Side-chain swaps in an antibody against deacetoxycephalosporin C synthase

The target was the Fe2OG dioxygenase domain of deacetoxycephalosporin C synthase from Amycolatopsis lactamdurans. Its site was mostly loop, including the stretch from E21 to L33 and, farther along, K89, with a helical patch at A75, T78 and L79.

Target sequence: DCEPLLRLRYFPEVPEDRVAEEQPLRMAPHYDLSIVTLIHQTPCANGFVSLQVEVDGSYVDIPAQPGAVLVFCGAVATLVADGAIKAPKHHVAAPGADKRVGSSRTSSVFFLRP

Starting antibody Fv: VH: EVQLVESGGGLVQPGGSLRLSCAASGFTVRYYWMHWVRQAPGKGLEWVGWIDVGDGDTDYADSVKGRFTISADTSKNTAYLQMNSLRAEDTAVYYCAREYRGFDYWGQGTLVTVSS VL: DIQMTQSPSSLSASVGDRVTITCRASQDNLFDFAWYQQKPGKAPKLLIYSANKLQSGVPSRFSGSGSGTDFTLTISSLQPEDFATYYCQQDYLYRYTFGQGTKVEIK

Structure prediction before any mutation:
């Protein structure tokens, strides 16, 4: 039995006083507890890419693409596959001072949950 | 500089209640998971629970579920642990910790003693 | 919840020794694993995250390895400041378990 969840998120332009934070994130690294997660995001007007996924210990940009939906496997998929499918860690980064202005974005996130 | 400061510990009788606070500075709690971890005198570490401050989701160790509640006030950049129906085995130093990659910052701890 | 067993419970070593601490999980680890150092009267300090990634500011003599059920923390050349208690930690669906600790003492 599935329990779907849709979350709509707005990330406002990063305020000037947050730029001094040691690790300026909009959402800390995590894996999802879903079976699969579908993400549609709008790009930042200034071109900054907030969504990043961890690949081999490093974070890689996932830029917003018009008309595209990103698919992540969740932790439930990892368990069902006995580790053969990994739920990727991902985070939402905050820009530094040079990309603060124009950094607002939105995302629509659909979680297919057990 | 990231800092976490716990407060609110003290002596309480069994069946009593306490609320612990974890005041954060140097980062915005809204974007992180915050944890409580306790350590009984002379014993090891025991995870108590977490809050995803942005979403309000929580989870708890079975030993405290139903008795403890974690919350946060983003306007004060502070997380809380409400402890009810306290028992002698809840006696411990209580730490709060931020999770980024592992529990990378911890407070100094606050002692809770549950005794008649 | 997953149980974590550390070996040894305590050990004595001299400065310069190579020290190895092991941690065994009751089930395969499919998610996160970490190591912490704690000195008396102090909060724990993160050493290793994701089983083998060194936390910023931690000396390179510390390393982590392992997968599945068996994990190891190695101190390649023990220093005076390394005498402490070490804890492993496992995440399973965001439920966290620490090992019972390994105390490293001066010989």
């Amino acid at each position: 039995d599935c329990e779907p969840l849709l979350r709509l998120r707005y990330f406002p332009e990063v305020p000037e006083d947050r730029v001094a934070e040691e690790q300026p994130l909009r959402m800390a690294p995590h894996y999802d507890l879903s079976i699969v997660t579908l993400i549609h995001q709008t790009p930042c007007a200034n071109g900054f890419v907030s969504l990043q996924v961890e690949v081999d210990g490093s974070y890689v940009d996932i830029p917003a693409q018009p008309g595209a939906v990103l698919v992540f496997c969740g932790a439930v998929a990892t368990l069902v596959a006995d580790g053969a499918i990994k739920a990727p860690k991902h985070h939402v980064a905050a820009p530094g001072a040079d990309k603060r202005v124009g950094s607002s974005r939105t995302s629509s996130v659909f979680f297919l949950r057990p | 500089e990231v800092q976490l400061v716990e407060s609110g510990g003290g002596l309480v009788q069994p069946g009593g209640s306490l609320r612990l606070s974890c005041a954060a500075s140097g980062f915005t709690v809204r974007y992180y998971w915050m944890h409580w971890v306790r350590q009984a005198p002379g014993k090891g570490l025991e995870w108590v629970g977490w809050i995803d401050v942005g979403d309000g989701d929580t989870d708890y160790a079975d030993s405290v579920k139903g008795r403890f509640t974690i919350s946060a006030d983003t306007s004060k950049n502070t997380a809380y642990l409400q402890m009810n129906s306290l028992r002698a085995e809840d006696t411990a130093v209580y730490y709060c910790a931020r999770e980024y990659r592992g529990f990378d910052y911890w407070g100094q701890g606050t002692l809770v003693t549950v005794s008649s | 919840d997953i149980q974590m067993t550390q070996s040894p419970s305590s050990l004595s070593a001299s400065v310069g020794d190579r020290v190895t601490i092991t941690c065994r999980a009751s089930q395969d680890n499919l998610f996160d694993f970490a190591w912490y150092q704690q000195k008396p009267g102090k909060a724990p300090k993160l050493l290793i995250y994701s089983a083998n990634k060194l936390q910023s500011g931690v000396p390179s003599r510390f390393s982590g390895s392992g997968s599945g059920t068996d994990f190891t923390l190695t101190i390649s050349s023990l220093q005076p400041e390394d005498f402490a208690t070490y804890y492993c930690q496992q995440d399973y669906l965001y439920r966290y378990t620490f090992g019972q600790g390994t105390k490293v003492e001066i010989k």

H: and L: mark the antibody's heavy and light chains, each numbered sequentially, and unprefixed residues belong to the target. Every structure and every effect on binding here came from computation rather than experiment. The starting antibody served as the initial working design.

The first mutant, H:T28->S + H:R98->N + L:Y94->N, looked like a large downgrade in silico. It had no reliable pose. In CDR-L3, L:Y94 had hydrogen-bonded to the target's Y31 and rested against Y31 and L33. A small asparagine would hardly replace that ring, though the three swaps could not be separated.

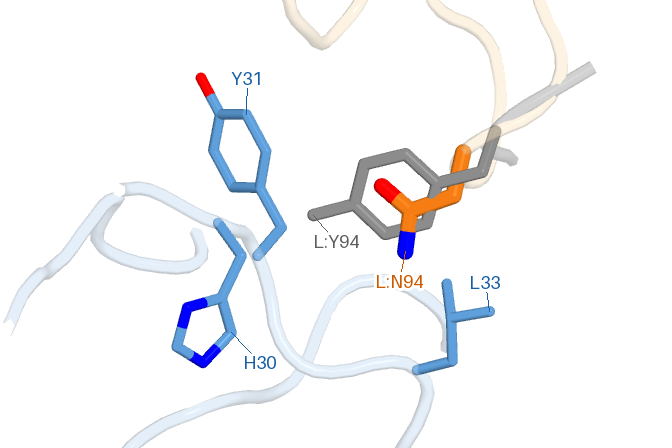
L:Y94->N beside the target's H30, Y31 and L33, with the old side chain gray, the new one orange and target residues blue. The close-ups each come from a single predicted structure, whose polar contacts are dashed; the text follows the consensus of the predictions, so the two can differ.

Carrying H:Y32->S + H:R98->D + L:Y92->M, the binder was predicted to interact far more weakly than the working design. Again its placement was uncertain. H:Y32 had bonded to the Q23 backbone and covered L25 and A28, probably beyond serine's reach. H:R98 had only grazed Q23, while L:Y92 had leaned on L79.

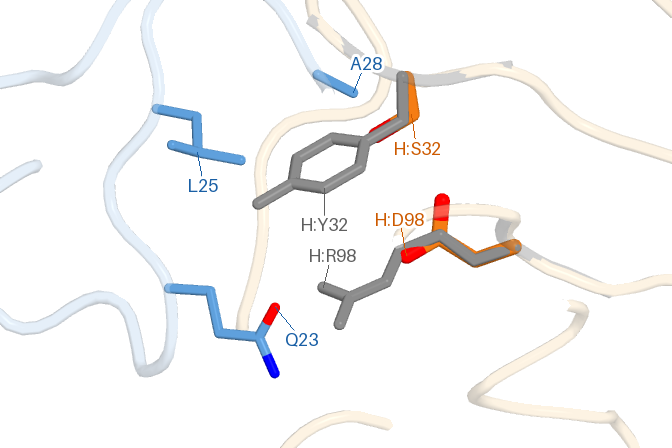
H:Y32->S + H:R98->D laid onto the earlier pose, near the target's Q23, L25 and A28.

L:D32->E + L:S50->F + L:D91->L meant a probable large impairment. L:E32 kept the salt bridge to K89, and L:F50 found E54 and G57. But leucine cannot hydrogen-bond through its side chain, and L:L91 lost the bond to Y31. The heavy chain also lost contacts with A28. These losses may have outweighed new salt bridges elsewhere.

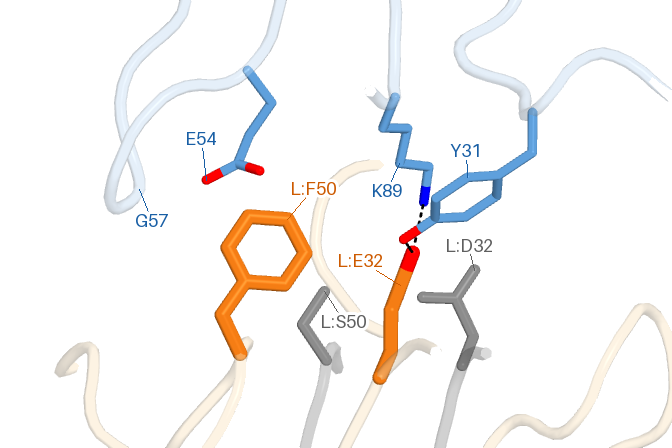
L:D32->E + L:S50->F with the target's Y31, E54, G57 and K89.

Checked in silico, H:Y100->N + L:Y92->N looked like a steep downgrade. No dependable pose emerged. H:Y100, in CDR-H3, had lain across Q23, L25 and P29, and L:Y92 against L79. Two small amides presumably left too much nonpolar surface uncovered.

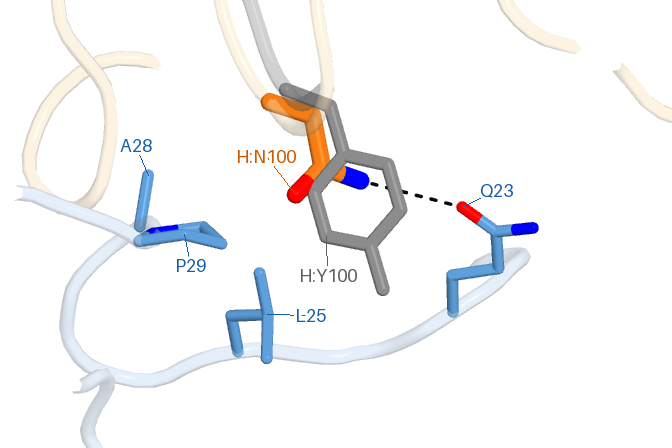
H:Y100->N near the target's Q23, L25, A28 and P29.

With H:T28->R + H:D104->S, the modelled interaction was weaker than the working design's. In CDR-H1, threonine's hydrogen bond to E21 gave way to an arginine close to the target's R18, suggesting repulsion. H:104 had no steady target contact in either form.

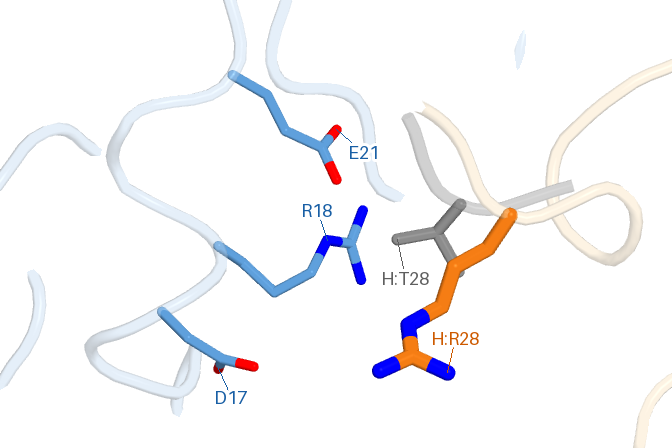
H:T28->R among the target's D17, R18 and E21.

H:T28->S alone was a probable wash. Serine kept the hydroxyl and the bond to E21, so threonine's methyl seemed dispensable. That pointed to the other two swaps as the likelier trouble in the first mutant. The working design stayed unchanged.

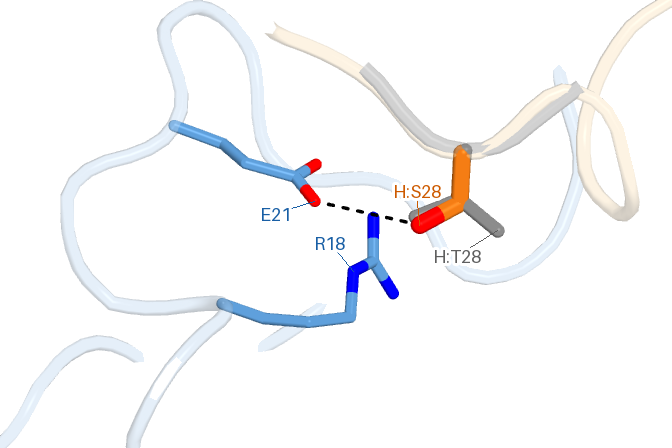
H:T28->S beside the target's R18 and E21.

In silico, L:D91->E looked like an upgrade, and it became the working design. Glutamate kept the hydrogen bond and packing with Y31, while reaching one carbon farther. Elsewhere, H:Y100 gained H91, and both H:R101 and L:Y49 bonded to the G57 backbone, although H:D55 lost its salt bridges to R7 and R9. The longer side chain may have let the antibody settle differently.

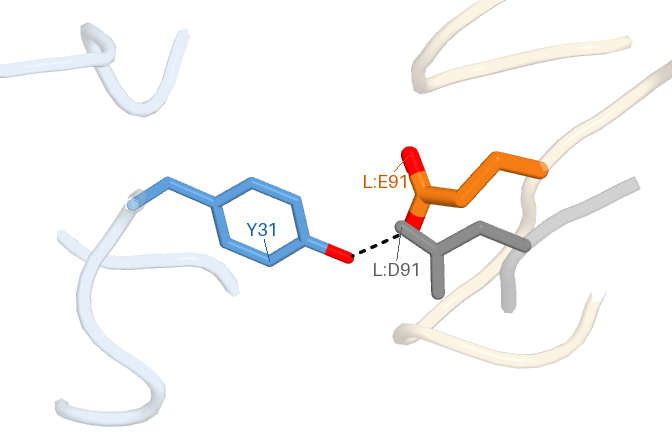
L:D91->E against the target's Y31.

Carrying H:D55->S + H:Y100->W, the binder was expected to roughly match the working design. H:D55 by now only brushed R9, so there was little to lose. Tryptophan stayed against Q23, P29, Y59 and H91, gave up L25, and traded a hydrogen bond to Q23 for one to H91. Another large ring seemed acceptable, but neither swap was kept.

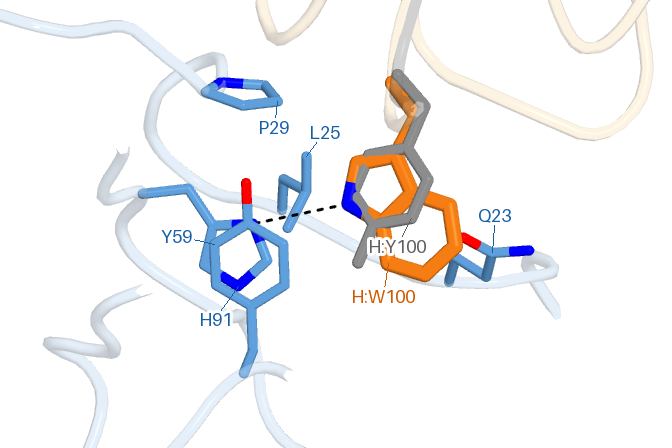
H:Y100->W among the target's Q23, L25, P29, Y59 and H91.

H:Y32->F + H:D55->R + L:Y94->L brought a probable impairment. Both tyrosine replacements preserved packing but lost side-chain hydrogen bonds to the target's backbone, at Q23 and Y31 respectively. H:R55 bonded to H30, yet placed positive charge beside R7 and R9. Any of these could have contributed.

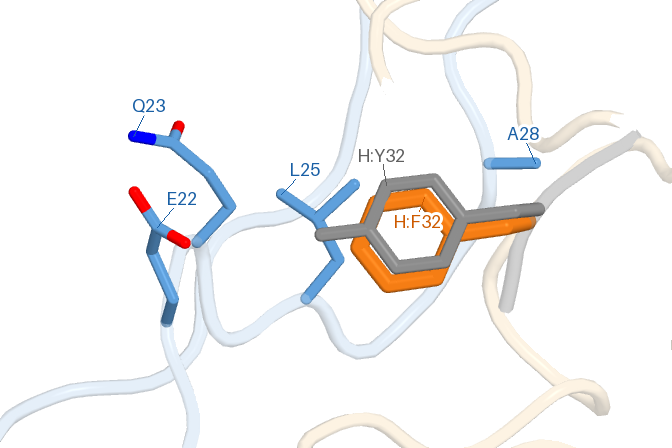
H:Y32->F with the target's E22, Q23, L25 and A28.

The mutant L:F31->H + L:S50->T + L:Y94->L looked like a major downgrade in silico. It could not be placed with confidence. L:F31, in CDR-L1, had nestled among Y31, A75, T78 and L79, a largely nonpolar patch that would probably suit histidine less well. L:Y94->L had still allowed a pose in the previous mutant, and L:S50 had scarcely reached E54, making L:F31->H the main suspect.

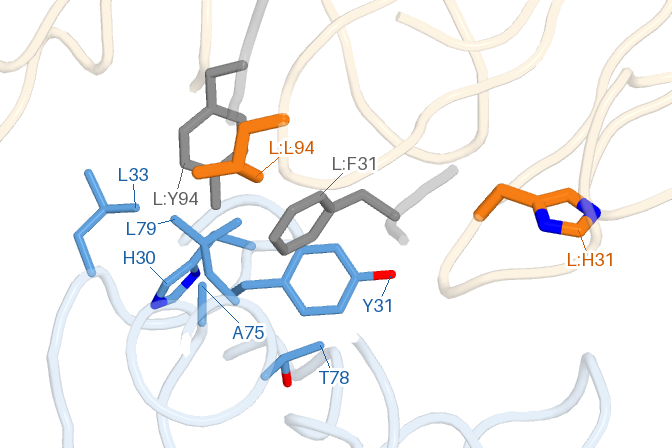
L:Y94->L + L:F31->H near the target's H30, Y31, L33, A75, T78 and L79.

With H:F27->H + H:Y100->L + L:L93->R, the predicted interaction was far weaker than the working design's. The model offered no trustworthy arrangement. Leucine lacked the broad ring and hydroxyl of H:Y100, and arginine introduced charge where L:L93 had met the greasy L79. Either could have mattered, whereas H:F27 had made only glancing contact with E21.

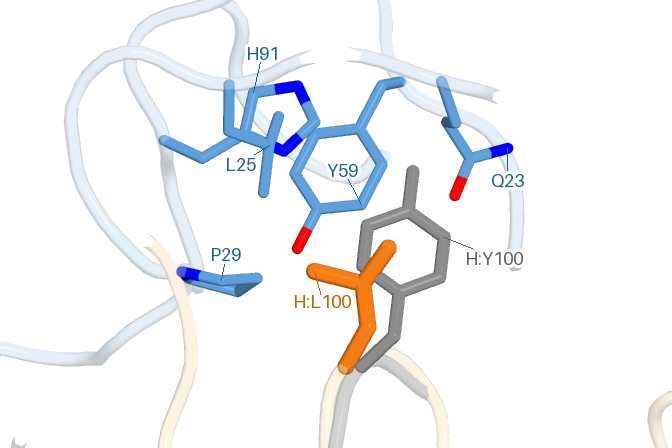
H:Y100->L laid onto the earlier pose, with the target's Q23, L25, P29, Y59 and H91.

H:F103->L + L:K53->N gave a probable improvement and became the working design. The contacts did not really explain it. In CDR-L2, asparagine surrendered the lysine's salt bridge to D56 and most of its contact with G57, while H:103 had no steady target contact before or after. The one gain was L:L30 settling against D82.

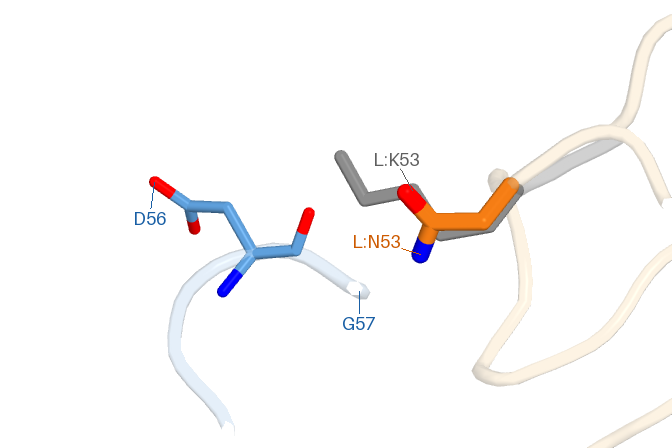
L:K53->N beside the target's D56 and G57.

Checked in silico, L:L30->P looked like a wash and was not kept. Proline exchanged leucine's contact with D82 for contacts with T78 and G83, apparently an even trade.

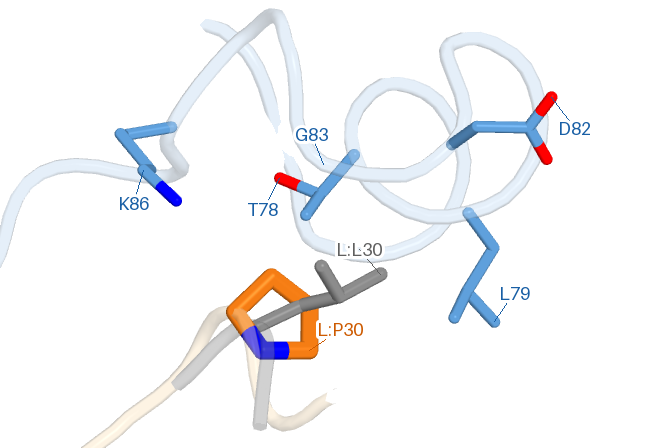
L:L30->P near the target's T78, L79, D82, G83 and K86.

Carrying L:Y49->Q + L:Y94->F, the binder was computed to interact much more weakly than the working design. No convincing pose remained. The framework residue L:Y49 had lain against G57 and bonded to its backbone, and phenylalanine lacked the hydroxyl with which L:Y94 held the Y31 backbone. Both tyrosines may have served as anchors, but their shares were unresolved.

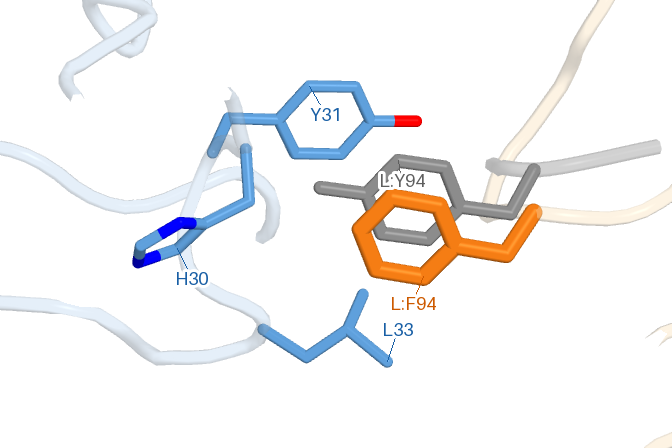
L:Y94->F beside the target's H30, Y31 and L33.

H:Y32->R + H:V53->I + L:N53->K was a probable improvement and became the working design. Arginine, long and able to donate hydrogen bonds, preserved both the bond to the Q23 backbone and the contact with L25. The restored L:K53 recovered its salt bridge to D56, while H:I53 had no steady target contact. H:T28 added a backbone bond to E21, and L:S50 lost a bond to E54. No single swap could take the credit.

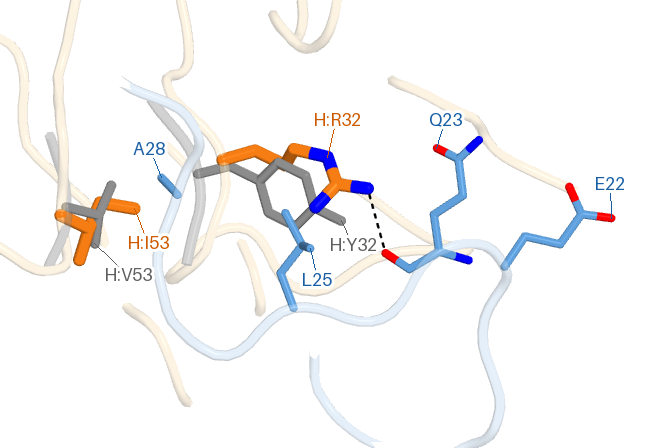
H:Y32->R + H:V53->I with the target's E22, Q23, L25 and A28.

That mutant was the best overall, with a confidently modelled interface and far better predicted binding than the start. It differed from the start by H:Y32->R + H:V53->I + H:F103->L + L:D91->E.

Final antibody Fv: VH: EVQLVESGGGLVQPGGSLRLSCAASGFTVRYRWMHWVRQAPGKGLEWVGWIDIGDGDTDYADSVKGRFTISADTSKNTAYLQMNSLRAEDTAVYYCAREYRGLDYWGQGTLVTVSS VL: DIQMTQSPSSLSASVGDRVTITCRASQDNLFDFAWYQQKPGKAPKLLIYSANKLQSGVPSRFSGSGSGTDFTLTISSLQPEDFATYYCQQEYLYRYTFGQGTKVEIK

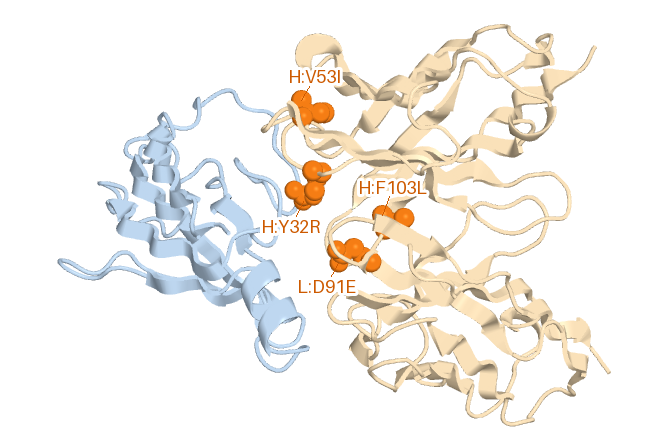
The whole final complex, with the target pale blue, the binder pale orange and side chains that differ from the start as orange spheres.

So what did this target want? The predictions favored surrounding its Y31 with an acidic hydrogen-bond partner at L:91, preferably glutamate, a tyrosine at L:94 and a phenylalanine at L:31, which also covered the helical patch alongside L:L93. Along the target's Q23 to P29, they favored a large aromatic at H:100 and a long hydrogen-bond donor at H:32, with a small hydroxyl at H:28 for E21. The best design also kept L:Y49 against G57 and L:D32 paired with K89, while the bridge from L:K53 to D56 appeared optional.

The predictions argued against positive charge near the target's R7, R9 or R18, a nonpolar residue at L:91, and small or more polar replacements for the interface rings. Those warnings came from combined swaps, so they were less certain than the preference for glutamate at L:91, which was tested alone.